The surface that this nanobody covers is built mostly from β-strands, where exposed aromatic rings lie beside charged and polar side chains, with loops at the margins. It belongs to LptC, the periplasmic protein of the lipopolysaccharide export ABC transporter, here from a marine metagenome and possibly a single domain.

Target sequence: MTNEGLVRAIVHSGYLKKFQQKNFIFLEDSVTVDFFDHSEIHTTHLTSNSAEINEKSNFMRAIQSVVVKSDSGITLFTDTLSWDHSKQRIFTDDSVQVVTEKQDTLYGVGFESDMEMKYWKILKPSGVTDRMINE

Starting nanobody sequence: DVQLVESGGGLVQPGGSLRLSCAASESIFKGYAMAWYRQGPGEQRELVAVINSEGDTDYADSVKGRFTISRDNAKNMVYLLMSNLRPEDTAVYYCNRLRNDPWGQGTQVTVSS

Predicted structure:
């Protein structure tokens, strides 16, 4: 099942409920999303328990057990993650775990990145590492 | 653990108002869209209103303009303010997230002249 709430994304879920007034789509029962850039090259893969899409604002929010695997090589784990296409930004204020290309695991609260997760940071990193703040 | 407790139902006259409350466990509530459903005698459970964690709402046509759903994310609470009640609003009212099997006992709303 493909839901066209976000530009250049393919969305699948076990359950979908669309509300007519606001073009608001609720997705449940295992959600997967694959994102593509403007050249139709795959960039990221997401799974979560549920999601919400606002087709008018081009906004998506993934909810609970969120795992994002970027083709740039990182994997993000969090409870909630938002895609704001108008601002070209992926973000959360929740606790995060990021596994890097080198298989280092980093923790913190808050995350933001560009849409392809090439430039990303943990907003409040926990522990002693600062190597992810600017990337 | 997984609990949904509805309250605030009762007997009211047509045109009256009631405010329903739903206490939900964090595992059902946090981050999810929450909804009120109702089930009248001999009927299937129907969706009445939905609210996401950001406060966006939608309603069944039959209650639009008369019912208001709201939520308190700090307390894991969902509310339904029902105004201008009609006999056809008589039902057991349930809260839940979309697509979840454990249901609470519900709260009975009876509108009779």
């Amino acid at each position: 099942m493909t839901n066209e709430g976000l530009v250049r994304a393919i969305v699948h879920s076990g359950y979908l409920k669309k509300f007519q007034q606001k073009n608001f789509i609720f997705l449940e029962d295992s959600v997967t999303v694959d994102f593509f850039d403007h050249s139709e090259i795959h960039t990221t893969h997401l799974t979560s328990n549920s999601a919400e899409i606002n087709e008018k604002s081009n906004f998506m929010r993934a909810i609970q057990s969120v795992v994002v695997k970027s083709d740039s090589g990182i994997t993000l784990f969090t409870d909630t993650l938002s895609w704001d296409h108008s601002k070209q930004r992926i973000f959360t204020d929740d606790s995060v775990q990021v596994v890097t290309e080198k298989q280092d695991t980093l923790y913190g609260v808050g995350f933001e990145s560009d849409m392809e997760m090439k430039y990303w940071k943990i907003l409040k990193p926990s522990g002693v590492t600062d190597r992810m703040i600017n990337e | 653990d997984v609990q949904l407790v509805e309250s605030g139902g009762g007997l009211v006259q047509p045109g009256g108002s009631l405010r329903l409350s739903c206490a939900a466990s964090e595992s059902i509530f946090k981050g999810y869209a929450m909804a009120w459903y109702r089930q009248g005698p001999g009927e299937q459970r129907e969706l009445v209103a939905v609210i996401n964690s950001e406060g966006d709402t939608d309603y069944a046509d039959s209650v639009k303009g008369r019912f208001t759903i709201s939520r308190d994310n700090a307390k894991n609470m969902v509310y339904l303010l029902m105004s201008n009640l009609r006999p056809e609003d008589t039902a057991v009212y349930y809260c839940n997230r979309l697509r979840n099997d454990p249901w609470g006992q519900g709260t009975q709303v009876t509108v009779s002249s």

Residues are numbered sequentially along each chain, not by an antibody scheme. All structures and outcomes here are computed predictions, untested by experiment. Each mutant is made from, and compared with, the best design so far, called the working design.

The first mutant is G31S+L98V, and the prediction is much weaker binding. In the starting nanobody, Gly31 of CDR1 makes a backbone hydrogen bond to target Arg61, while Leu98 of CDR3 rests on target Phe26 and Glu28. The mutant has no reliable docked position. Serine may restrict the backbone, or the shorter valine may fall short of the ring.

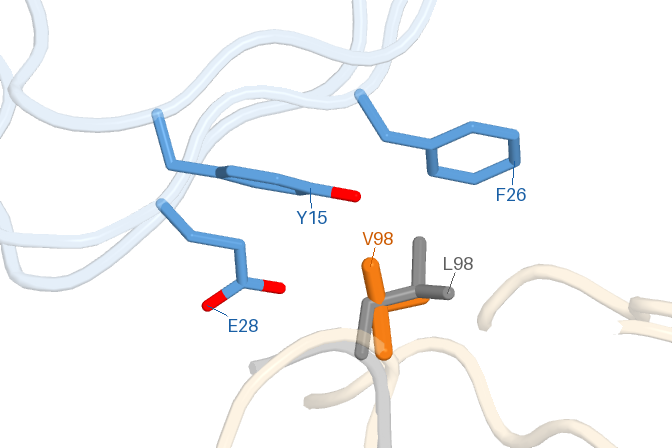
L98V near target Tyr15, Phe26 and Glu28, overlaid on the earlier pose, with the old side chain gray, the new one orange and target residues blue. The close-ups each come from a single predicted structure, whose polar contacts are dashed; the text goes by what most predictions agree on, which may be fewer bonds.

G31R+Y32R+R99G is expected to bind far less tightly than the working design. The nanobody's Tyr32 hydrogen-bonds to target Asn49 and lies against Ser50, Ile63 and Gln64. Its Arg99, in CDR3, touches target Tyr15 and Glu28 and forms a salt bridge with Asp29. Both side chains are lost, and a new positive charge arrives near target Arg61. Any of these could explain why no convincing complex forms.

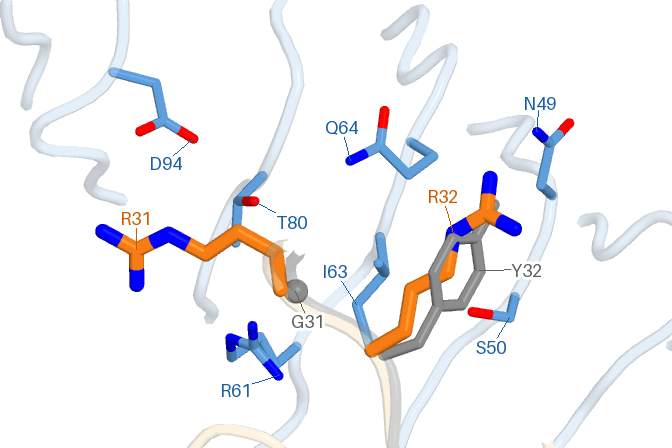
Y32R and G31R overlaid on the earlier pose, near target Asn49, Arg61, Ile63 and Gln64.

In the model, Y32H+D58L+L98K appears to compromise binding severely, leaving the docking uncertain. Histidine has less reach than Tyr32. Leucine removes the charge of CDR2 residue Asp58, which lies against target Phe19, and lysine puts a charge where Leu98 meets target Phe26. Their separate costs cannot be told apart.

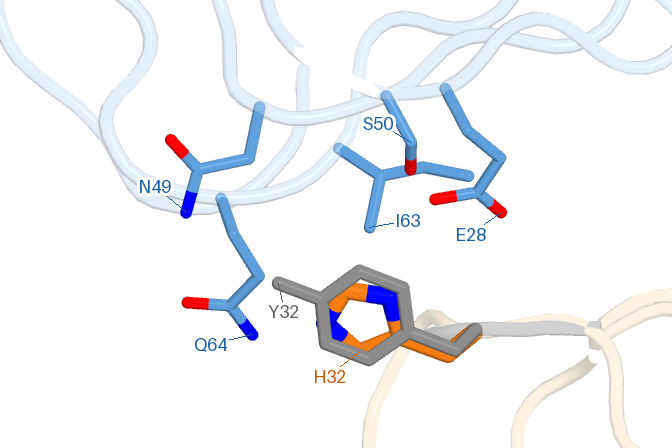
Y32H overlaid on the earlier pose, near target Asn49, Ser50, Ile63 and Gln64.

For G31P+Y32V+N52Q, the prediction is a large loss of binding. Proline constrains the backbone that bonds to target Arg61, and valine cannot reproduce the hydrogen bond of Tyr32. In CDR2, Asn52 hydrogen-bonds to target Glu52, and the extra methylene of glutamine may misplace the amide. No dependable pose emerges to test these ideas.

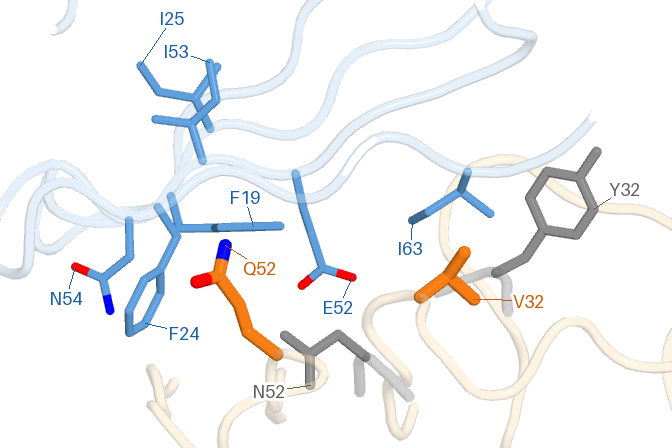
Y32V and N52Q with target residues including Phe24, Glu52 and Ile63.

The V50I+S53D mutant should, by calculation, bind much less tightly. In CDR2, Val50 sits against target Phe19 and Phe26, and Ser53 hydrogen-bonds to target Arg61. Both changes look chemically reasonable, yet the nanobody finds no settled position. Isoleucine may crowd the rings, or aspartate may be repelled by target Glu52 despite the nearby arginine.

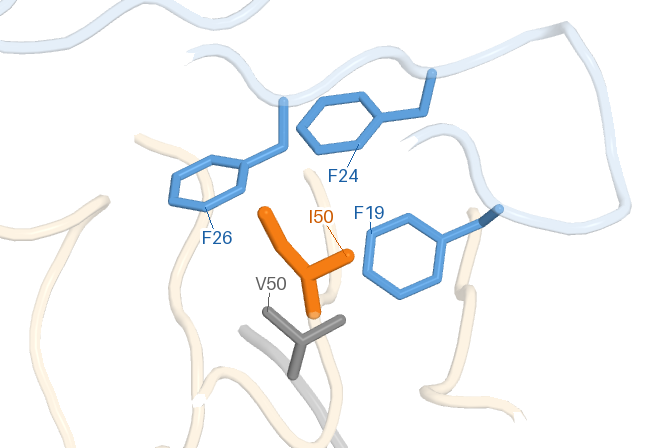
V50I beside target Phe19, Phe24 and Phe26.

S53Y+D58E+R99V appears to undermine predicted binding badly. A bulky ring replaces the small serine that bonds to target Arg61, the acid beside target Phe19 grows longer, and valine gives up the salt bridge to target Asp29. With the placement of the mutant in doubt, no one change can be blamed.

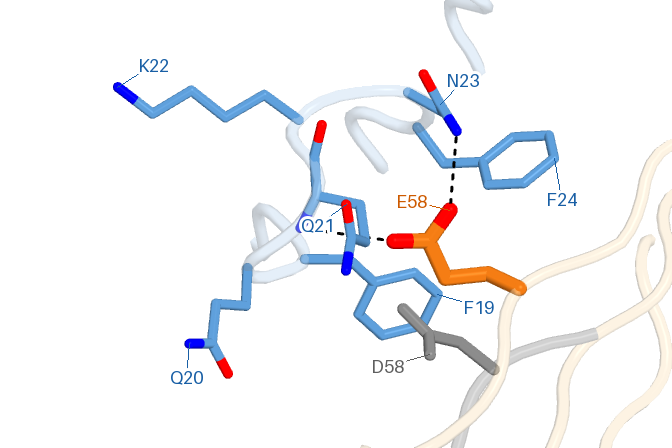
D58E near target Phe19, Lys22 and Phe24.

With D56Y+T57L, the prediction is stronger binding. In CDR2, Asp56 touches only target Phe24, whereas Tyr56 lies against both Phe24 and Phe26. An aromatic ring plausibly suits this nonpolar patch better than a carboxylate does. Thr57 only grazes target Lys22, and Leu57 has no lasting contact, although it could act indirectly. Both changes enter the working design.

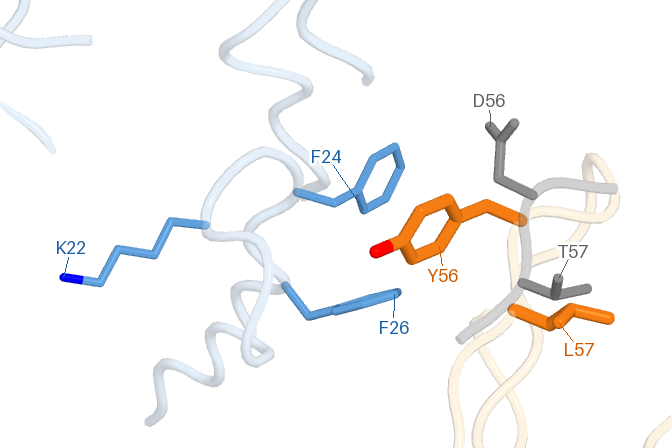
D56Y and T57L with target Lys22, Phe24 and Phe26.

E54R+Y56D+L98I is expected to bind less tightly than this new working design. Glu54 of CDR2 scarcely reaches target Arg61, while Arg54 lies against Phe59 and Arg61, bringing like charges together. Ile98 keeps target Phe26 and trades Glu28 for Lys17, but the restored Asp56 loses Phe26. The nanobody's Gly31 regains its bond to Arg61, while its Tyr32 and Asn52 lose some packing. Reduced aromatic contact and charge repulsion are both possible causes.

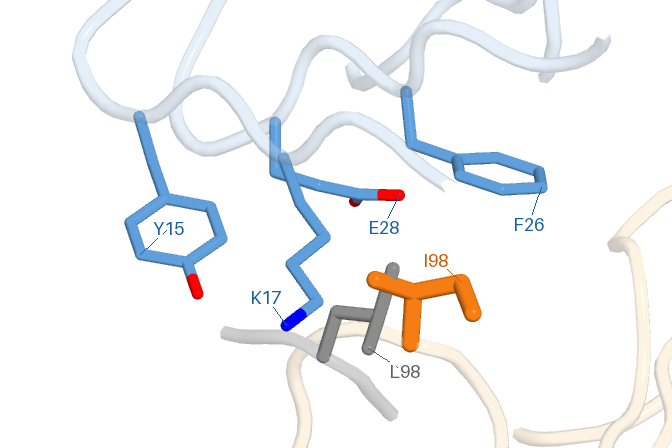
L98I with target Tyr15, Lys17, Phe26 and Glu28.

N52R+Y56V appears to weaken modelled binding greatly, and no trustworthy complex results. In the working design, Asn52 touches target Phe26 as well as bonding to Glu52. Arginine complements that glutamate in charge but may be too long for the space, and valine probably cannot span the two target rings as Tyr56 does.

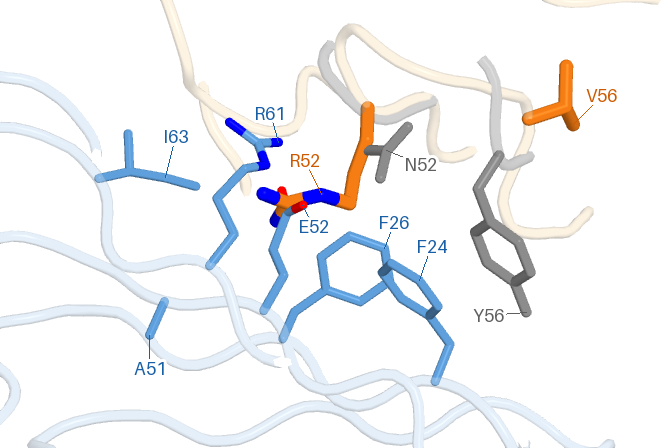
N52R and Y56V overlaid on the earlier pose, near target Phe24, Phe26 and Glu52.

For E54R+L98I, the prediction is a steep fall in binding. Arg54 may again be repelled by target Arg61, while isoleucine reshapes the contact with target Phe26. However, the same pair docks when Y56D accompanies it, and here it has no reliable pose despite keeping the tyrosine. The contacts do not explain the difference.

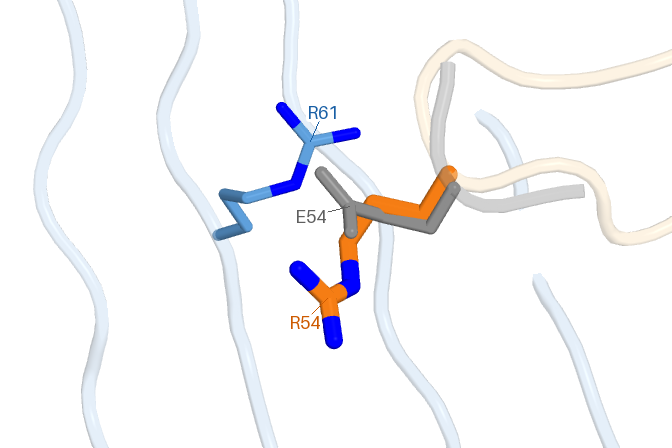
E54R overlaid on the earlier pose, beside target Arg61.

The L57T+L98I mutant is expected to bind far less tightly, and its position on the target is unresolved. The nanobody's Leu57 has no persistent contact to lose, and Ile98 has already been seen to reach target Phe26. An effect on loop shape is possible, but the contacts offer no clear reason.

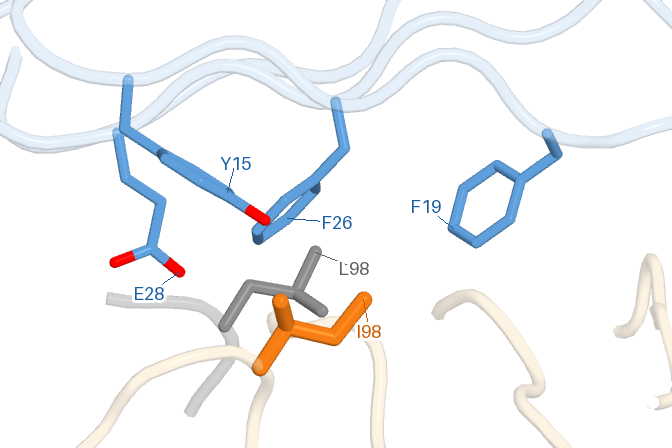
L98I among target Tyr15, Phe19, Phe26 and Glu28.

E54R+L57T appears to reduce computed binding sharply, again without a credible pose. Neither original side chain does much directly, although Glu54 lies near target Arg61. Both mutants that revert Leu57 fare poorly, which cautions against crediting the earlier gain to Tyr56 alone.

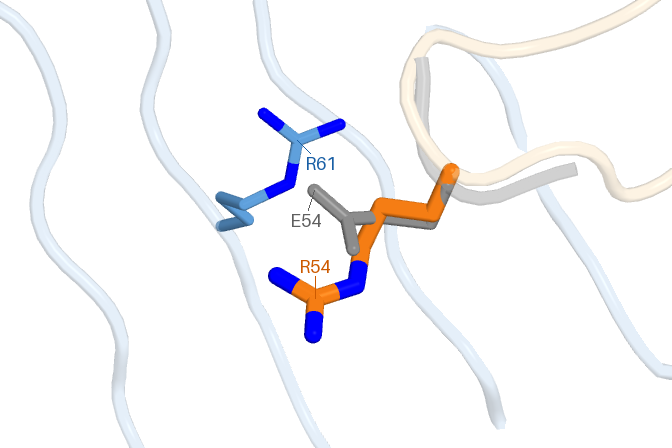
E54R beside target Arg61, laid onto the earlier design's pose.

With I28F+L98I+D101G, the prediction is much stronger binding. Ile98 again contacts target Lys17 and Phe26, where leucine contacts Phe26 and Glu28. Nanobody positions 28 (CDR1) and 101 (CDR3) have no steady contact before or after. Elsewhere, Gly31 recovers its bond to target Arg61, framework Leu47 reaches target Lys17, and Arg97 meets target Glu28, while Arg99 leaves target Tyr15. Since L98I also occurs in poorer mutants, the gain may depend on its companions adjusting the loops. All three changes join the working design.

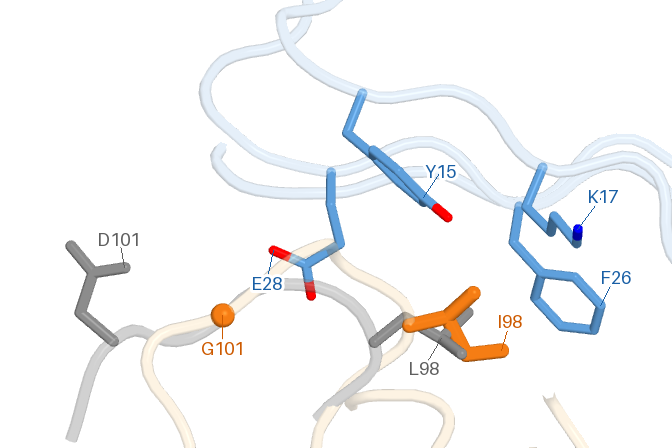
L98I and D101G with target Tyr15, Lys17, Phe26 and Glu28.

Y32K+A33G should, by calculation, bind much less tightly than the updated working design. Lysine lacks the flat ring that Tyr32 lays against target Asn49, Ser50, Ile63 and Gln64. Glycine removes the methyl group that Ala33 presents to target Phe26 and may loosen CDR1. The mutant cannot be placed with any certainty.

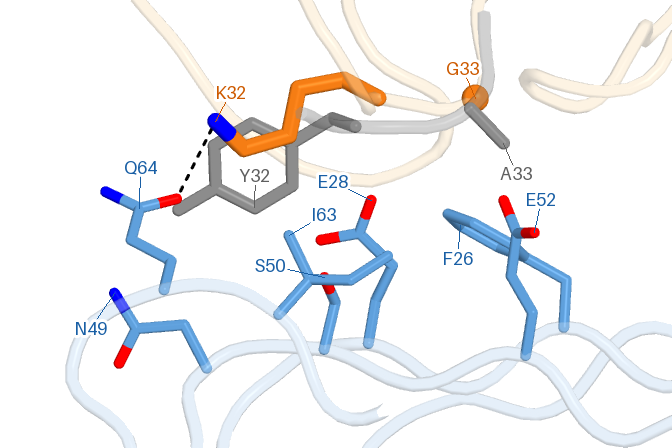
Y32K and A33G near target Phe26, Asn49, Ile63 and Gln64.

N52S+Y56D appears to impair predicted binding heavily and yields no well-defined complex. Serine may be too short to keep the hydrogen bond from Asn52 to target Glu52, and aspartate removes the ring that covers target Phe24 and Phe26.

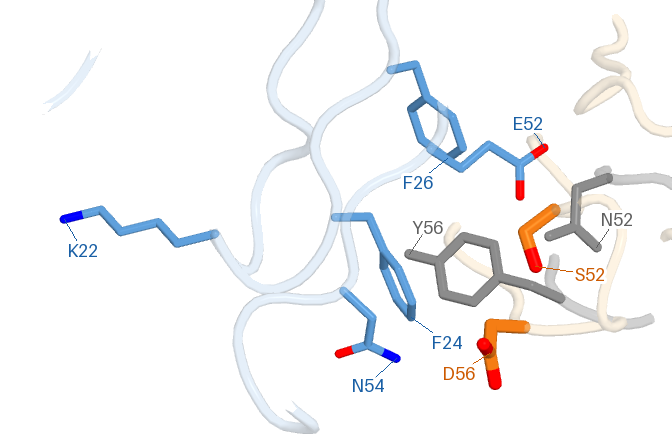
Y56D and N52S with target Phe24, Phe26 and Glu52.

For Y32R+N100D, the prediction is weaker binding. Arg32 forms a salt bridge with target Glu28 and hydrogen bonds to Ser50 and Gln64, but gives up the tyrosine's contacts with Asn49 and Ile63. In CDR3, Asp100 touches target Tyr15 just as asparagine does. The nanobody gains contacts with target Lys22 and Gln64, but its Leu47 leaves target Lys17, and its Arg97 and Arg99 lose interactions with Glu28. The new salt bridge may therefore only displace an existing one.

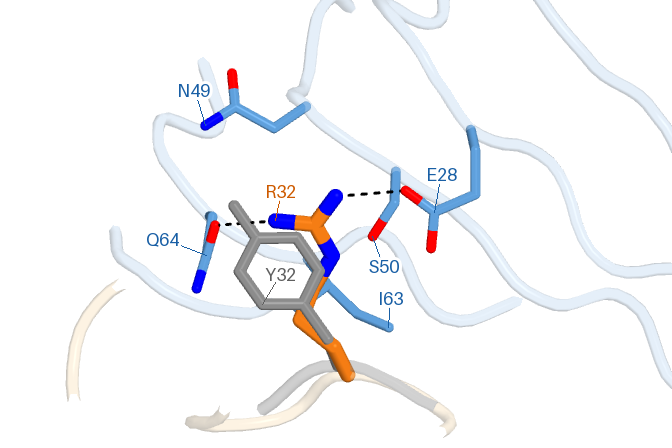
Y32R with target Glu28, Asn49, Ser50, Ile63 and Gln64.

The best design overall carries I28F+D56Y+T57L+L98I+D101G. It has a confidently modelled interface and is predicted to bind far better than the starting nanobody.

Final sequence: DVQLVESGGGLVQPGGSLRLSCAASESFFKGYAMAWYRQGPGEQRELVAVINSEGYLDYADSVKGRFTISRDNAKNMVYLLMSNLRPEDTAVYYCNRIRNGPWGQGTQVTVSS

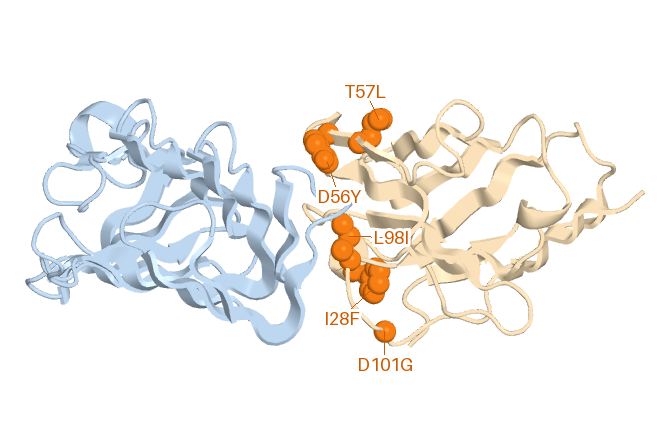
The final complex, with the target pale blue, the nanobody pale orange and side chains that differ from the start as orange spheres.

The predictions favor a binder that covers the target's Phe19, Phe24 and Phe26 with nonpolar groups. In this nanobody, that means an aromatic ring at 56, compact side chains at 33 and 50, and aliphatic ones at 47 and 98. Around this core, they favor Tyr32 against target Asn49 and Ile63, backbone hydrogen bonds from Lys30 and Gly31 to target Gln64 and Arg61, and short polar side chains at 52 and 53 for target Glu52 and Arg61. In the final model, salt bridges join Asp58 to target Lys22 and Arg97 to target Glu28, although the nanobody's Lys64 also sits near Lys22, a like charge.

The predictions disfavor mutants that replace Tyr32, Asn52 or Tyr56, or that put arginine at 54 beside target Arg61. They favor keeping Phe28, Leu57 and Gly101, even though these make no steady contact. Because every mutant combines changes, these preferences are inferences about combinations, and none is established for a single residue.